# A nanobody interface with heart fatty acid-binding protein

Target, heart fatty acid-binding protein: MADAFAGTWKLVDSKNFDDYMKSIGVGFATRQVASMTKPTTIIEINGDTIILKTQSTFKNTEISFKLGVELDKTTADDRKVKSTVTLDGGKLVHVQKWDGQETKLVRELVDGKLILTLTHNNVVCTRTYEKEA

Starting nanobody: QVQLVESGGALVQPGGSLRLSCAASGEMLNVISSRWYRQAPGKEREWVAGIRDGGGSTKYEDSVKGRFTISRDDARNTVYLQMNSLKPEDTAVYYCAKLILFIDLPPQLYWGQGTQVTVSS

Predicted starting complex, target first:
Amino acid sequence: MADAFAGTWKLVDSKNFDDYMKSIGVGFATRQVASMTKPTTIIEINGDTIILKTQSTFKNTEISFKLGVELDKTTADDRKVKSTVTLDGGKLVHVQKWDGQETKLVRELVDGKLILTLTHNNVVCTRTYEKEA
Amino acid sequence: QVQLVESGGALVQPGGSLRLSCAASGEMLNVISSRWYRQAPGKEREWVAGIRDGGGSTKYEDSVKGRFTISRDDARNTVYLQMNSLKPEDTAVYYCAKLILFIDLPPQLYWGQGTQVTVSS
């Protein structure tokens, strides 16, 4: 059930985030700042609509999406940047495609922790969040 | 606030050249790639060229390959599109866009206002 993802989650561990960012094309200076950042992720569930918020000293951001519906922000090129979010085997699977490339963001709950797996090409990054008490 | 401002659009004869510029105002952290798109009257906006922030690799739409060159000047926080051997079918509003990293979220695309390029005899 997607409802289990709801809550406020704080980053407590990160592996290979610099390599993931490098793989998707993020420049050195930005990777340094982002790697030092420990965001809070807030997940809100309203029916089939999911709101993801990221709060940090780096930047506060928010996106919302409906499960199984292709998310196109405002006027993004339909052939160049597209994303979808599905619930697959109890995992929240977010696929973003651009220019023949793909990154996948998979969220799952393991022993009460939120495990975010970021993949691009052969690079795998694992970021672990714990629920804020 | 970050704003993208395109400039350099003009009326030019077929076979001519133009250089478009995309200046970012404000701090531009988290850029994954910078891109040019174009939209001809009555048509959908289409991708033209892109340049990655890390490593600087470039890609082009087939119809402009060999004629257009995307480049950047990091010191001026500006991205360029050099357009050579212009054809009437290149007539469009040209938009700059940047794909921005959001931490632990999908990248987001930010747009400029556009600059008009007209190629006619």

The target carries fatty acids inside a β-barrel capped by two helices. The site runs from those helices (M21, I24, T30, A34) and nearby loops (V26, F58, K59) into the cavity, whose strands present both nonpolar side chains (L52, I63, W98) and polar ones (H94, Q96, R107, R127, Y129). The nanobody's CDR1 and CDR2 sit at the entrance, and CDR3 reaches inside.

Every structure here is computed, and every statement about binding is inferred from those models without any measurement. Numbering is sequential along each chain and follows no antibody scheme. Each step makes replacements in the incumbent, the best design so far, and is compared with it.

## CDR3 inside the cavity

In step 1, the P106T/L109H variant shows much poorer predicted binding. In the incumbent, binder P106 rests against target I63, H94 and Q96, and binder L109 against target V81. The variant cannot be placed reliably, so its contacts are unknown. Losing proline's constraint on the loop or leucine's nonpolar surface could be responsible.

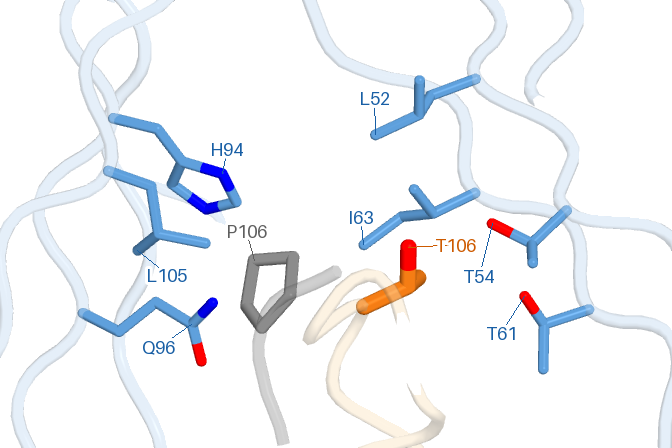
P106T near target I63, H94 and Q96, with the old side chain gray, the new one orange and target residues blue. The close-ups each come from a single predicted structure, whose polar contacts are dashed; the text goes by what most predictions agree on, which may be fewer bonds.

In step 2, I103V with L105M appears to have essentially no effect on predicted binding. Binder V103 keeps isoleucine's contacts with target A34 and F58, exchanging T37 and a backbone hydrogen bond to T54 for F17 and P39. Binder M105 retains target L52, T61 and I63 and adds T54. Both pockets seem to tolerate similar nonpolar side chains. The incumbent stays.

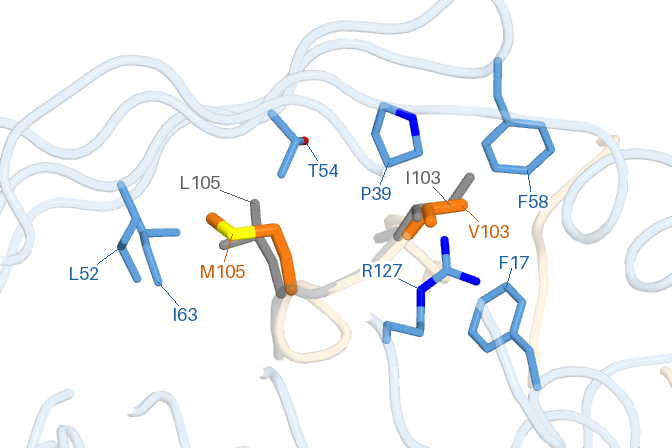
I103V and L105M among target F17, P39, L52, T54, F58 and I63.

In step 3, the I103N/P106S variant's predicted affinity decreases sharply. No dependable complex emerges, and neither replacement is kept. Asparagine would put an amide where binder I103 meets target A34, T37 and F58, a largely nonpolar patch, while serine would make the backbone at 106 more flexible. Either could be costly.

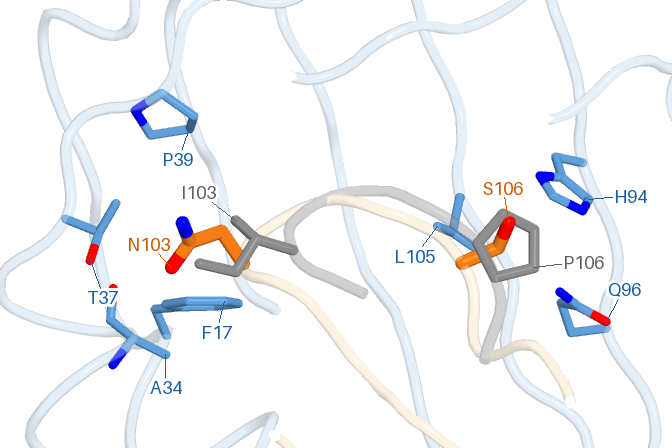
I103N and P106S with target A34, T37, H94 and Q96.

## CDR1 and the helical cap

In step 4, the modeled complex suggests that N30L with R52Q tightens binding relative to the incumbent. Binder N30 touches target T30 and F58, and leucine extends this to V26 and A34, plausibly a better match for that hydrophobic surface. In CDR2, R52's hydrogen bond to the target S23 backbone gives way to a glancing contact between Q52 and target Q101. Binder E27 also gains a salt bridge with target K59, and binder M28 settles against target T30 and V33. Their separate contributions are unknown, and both replacements carry forward.

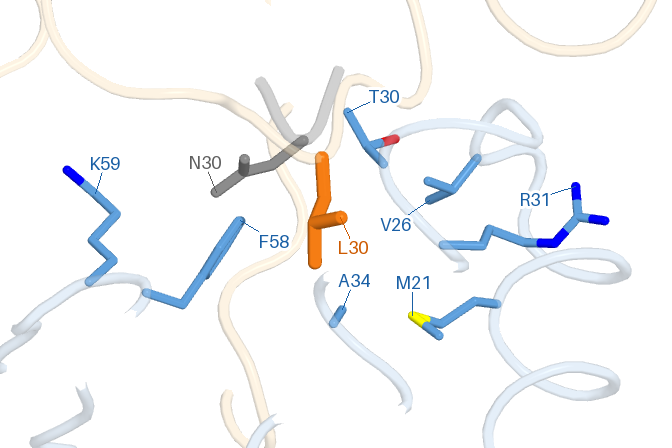
N30L beside target V26, T30, A34 and F58.

In step 5, the M28Q/I32W variant shows roughly unchanged predicted binding. Binder W32 keeps isoleucine's contact with target I24, hydrogen-bonds to that residue's backbone and reaches target Q96 and W98. However, binder Q28 only grazes target F58 and K59, whereas methionine lies against T30, V33 and F58. Binder L30 also trades target V26 and A34 for V33. Gains and losses may cancel, and the incumbent stays.

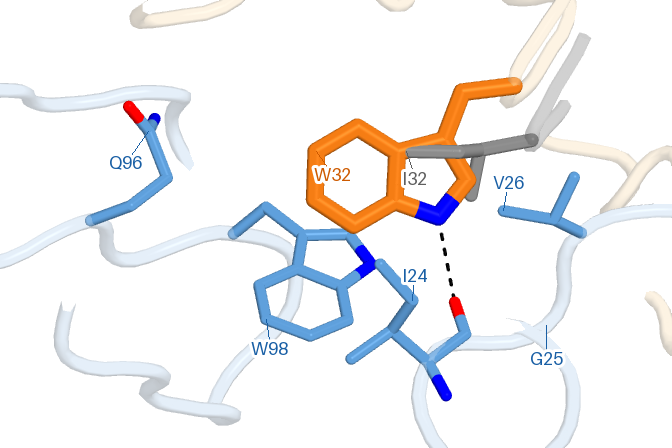
I32W with target I24, G25, Q96 and W98.

In step 6, E27F with I103L appears to leave predicted binding about where it is. Binder F27 loses the salt bridge to target K59 and finds no lasting partner. Binder L103 keeps target F17 and T37, exchanging A34 and F58 for P39 and a backbone hydrogen bond to T54. The salt bridge may be dispensable, and position 103 again accepts an aliphatic substitute. Neither replacement is kept.

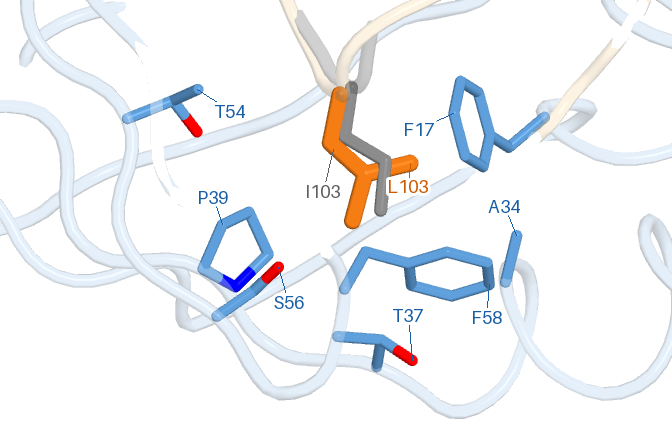
I103L among target F17, T37, P39 and T54.

## CDR3 along the barrel strands

In step 7, the F102P/L109Y variant's predicted affinity increases. Binder L109 touches target T74, whereas tyrosine lies against T75 and V81 and hydrogen-bonds to D99, suiting a surface of mixed polarity. Binder P102 keeps phenylalanine's contact with target T61, gives up K59 and may stiffen the loop. Elsewhere, binder M28 gains a backbone-to-backbone hydrogen bond with target K59, and binder L30 reaches target M21, although some other contacts lapse. Both replacements enter the incumbent.

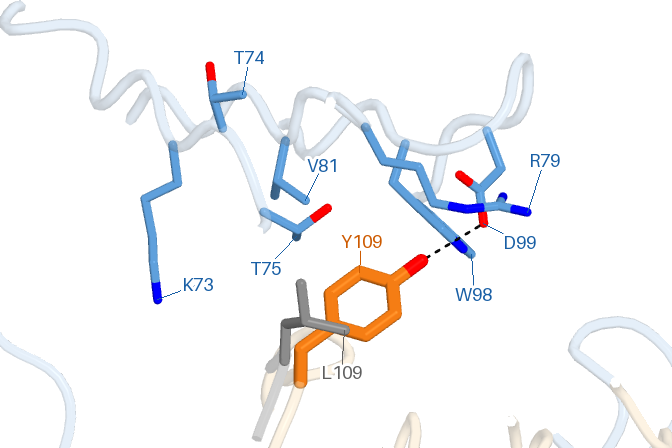
L109Y near target T74, T75, V81 and D99.

In step 8, the M28L/P106T variant shows far poorer predicted binding. The incumbent's M28 lies against target V33 and F58, and its P106 against target H94, Q96 and L105. The variant has no trustworthy placement and is dropped. Sharing P106T with step 1 casts suspicion on threonine, though neither step tests it alone.

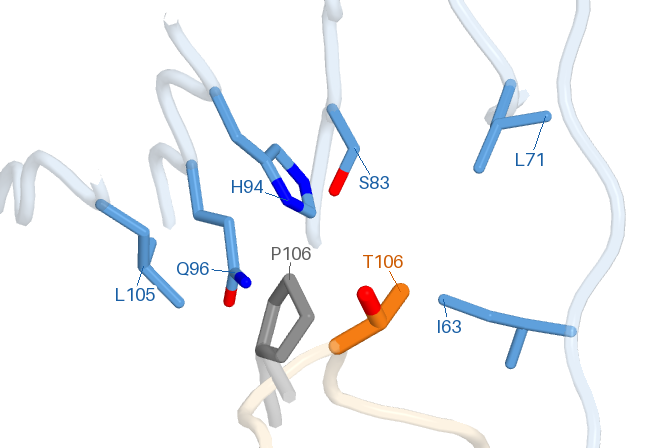
P106T with target S83, H94, Q96 and L105.

In step 9, L29Y with D104L appears to impair predicted binding severely. Binder D104 forms a salt bridge with target R127 and a hydrogen bond with Y129, while its backbone bonds to target R107. Leucine cannot reproduce the side-chain bonds and would leave a buried positive charge without its partner. This explanation is an inference, since the variant's position is uncertain and binder L29, which touches target K59, changes too. The incumbent stays.

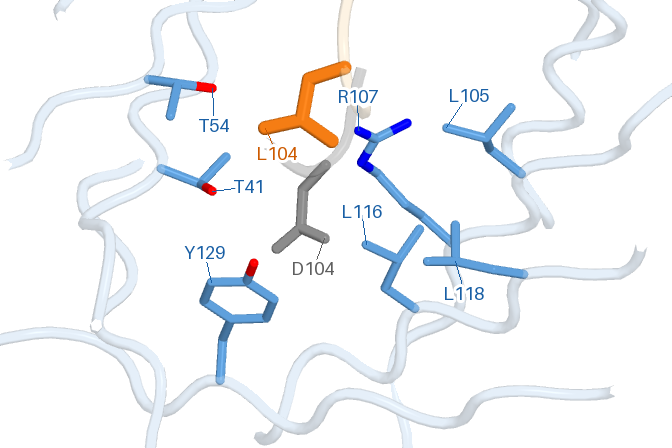
D104L among target R107, L116, L118 and Y129.

In step 10, the E27D/P106I variant's predicted affinity falls steeply. Aspartate shortens the binder side chain that meets target K59, and isoleucine puts a branched group in place of the compact ring beside target H94 and Q96. Crowding or altered loop shape is plausible, but there is no reliable complex to confirm either. Neither replacement is kept.

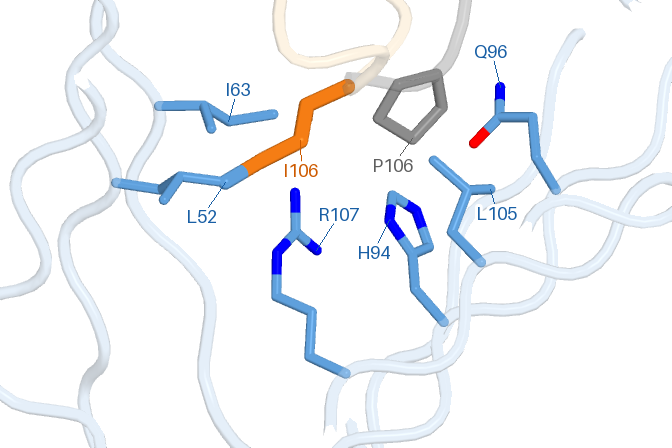
P106I near target I63, H94, Q96 and L105.

## The entrance and the inner wall

In step 11, the modeled complex suggests that L30N with Y109L, both starting residues, loosens binding relative to the incumbent. Binder L30 spans target M21, V26, T30, A34 and F58, but asparagine retains only V26. Binder L109 merely brushes target V81, losing T75 and the hydrogen bond to D99. The backbone bond between binder M28 and target K59 also disappears. Thinner packing at both sites probably explains the decline, and the incumbent stays.

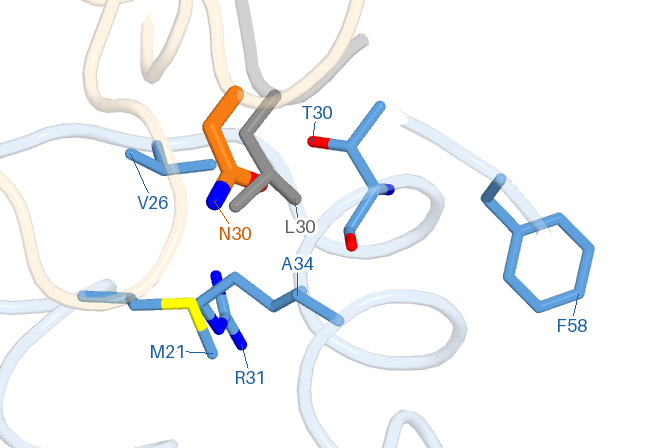
L30N with target M21, V26, T30, A34 and F58.

In step 12, the L99F/P106I variant shows much weaker predicted binding. Binder L99 makes only slight contact with target W98, and the modeling cannot settle where the larger phenylalanine, or the variant as a whole, would sit. As in step 10, isoleucine may fit badly beside target H94 and Q96, but its effect is not isolated. The pair is dropped.

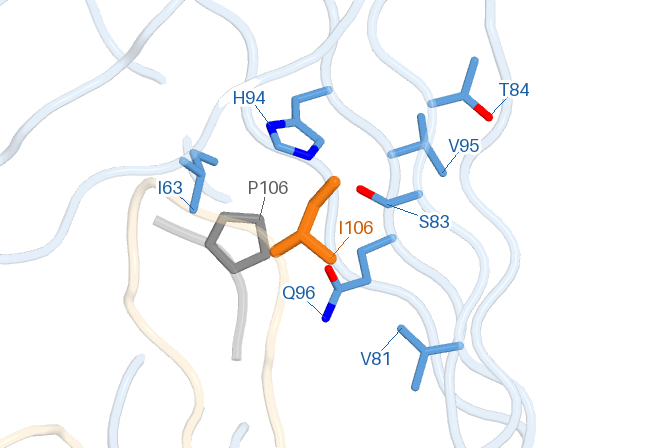
P106I, overlaid on the earlier design's pose, near target S83, H94 and Q96.

In step 13, P106N with Y110V appears to improve predicted binding. Binder N106 keeps proline's contacts with target H94 and Q96, loses target L105 and adds a hydrogen bond to Q96. Its amide may offer a reach and geometry that serine, threonine and isoleucine lack, so loss of proline's rigidity cannot by itself explain the earlier results. Binder Y110 only skims target T61, and valine makes no persistent contact. Binder P107 gains target T103, while binder Y109 loses its bond to target D99. Both replacements carry forward and share the credit.

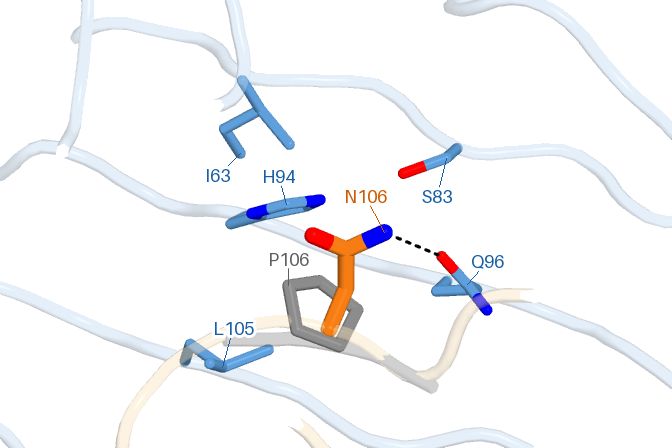
P106N beside target H94, Q96 and L105.

In step 14, the L30N/Y109L variant of this new incumbent has greatly decreased predicted affinity. Unlike in step 11, no credible complex results. Binder Y109 now makes only marginal contact with target V81 and D99, while binder L30 still spans the patch from target M21 to F58. That points toward position 30 without proving it, and the incumbent stays.

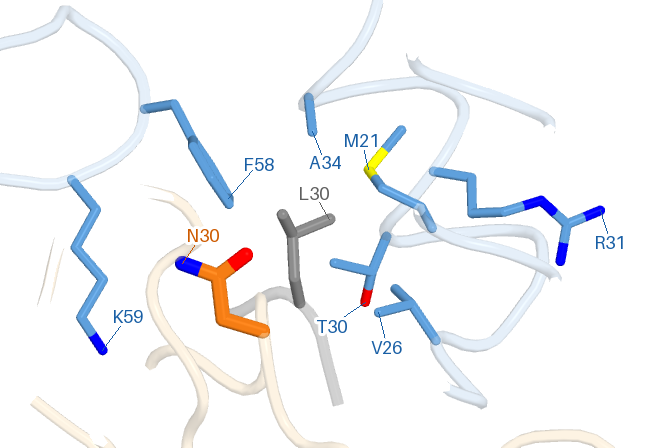
L30N among target M21, V26, A34 and F58.

## Around the target's F58 loop

In step 15, the L29R/D53E variant's predicted affinity decreases markedly. Binder L29 lies against target K59, where arginine could bring like charges together. Binder D53 hydrogen-bonds to the target G27 backbone, a bond the longer glutamate might disturb. Without a well-defined complex, both ideas remain tentative. Neither replacement is kept.

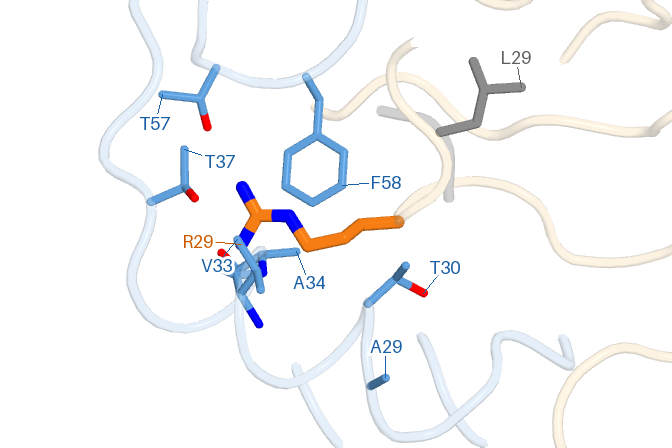
L29R, overlaid on the earlier design's pose, near target V33, T57 and F58.

In step 16, the modeling suggests that I103R with P107S greatly loosens binding relative to the incumbent. Binder I103 sits against target T37, P39 and F58, an unlikely home for a long, charged side chain. Binder P107 meets target W98 and T103 and bonds through its backbone to Q96, and serine would offer less nonpolar surface there. The variant's own contacts cannot be established, and it is dropped.

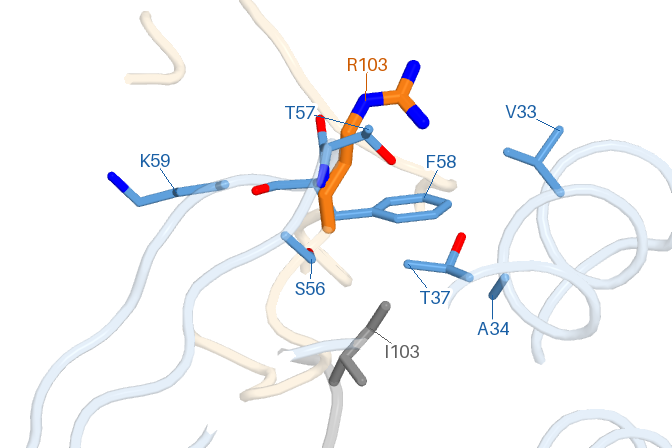
I103R, overlaid on the earlier design's pose, near target A34, T37 and F58.

## The whole interface

The best design is the step 13 variant, carrying N30L, R52Q, F102P, P106N, L109Y and Y110V. Its predicted binding is far better than the start's, and its interface is modeled with confidence.

Final nanobody: QVQLVESGGALVQPGGSLRLSCAASGEMLLVISSRWYRQAPGKEREWVAGIQDGGGSTKYEDSVKGRFTISRDDARNTVYLQMNSLKPEDTAVYYCAKLILPIDLNPQYVWGQGTQVTVSS

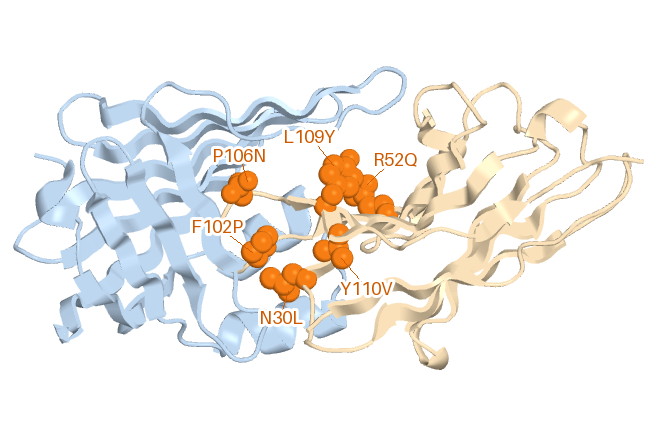
The whole final complex, with the target pale blue, the binder pale orange and side chains that differ from the start as orange spheres.

At the entrance, the predictions favor leucine at binder position 30, against the target's helices and F58. Binder M28, D53 and G54 add hydrogen bonds to the target backbone, and binder R35 pairs with target D99. Inside, they favor aliphatic side chains at binder 103, leucine or methionine at 105, and aspartate at 104 facing target R127 and Y129. Binder N106 supplies an amide for target Q96, with binder P107 against target W98. Binder P102 and Y109 are favored as a pair, although the tyrosine contributes little direct contact in the final model.

Because the replacements come in pairs, the cautions are provisional. The predictions favor keeping polar side chains away from binder 30 and 103, preserving the charge at 104, and avoiding serine, threonine or isoleucine at 106.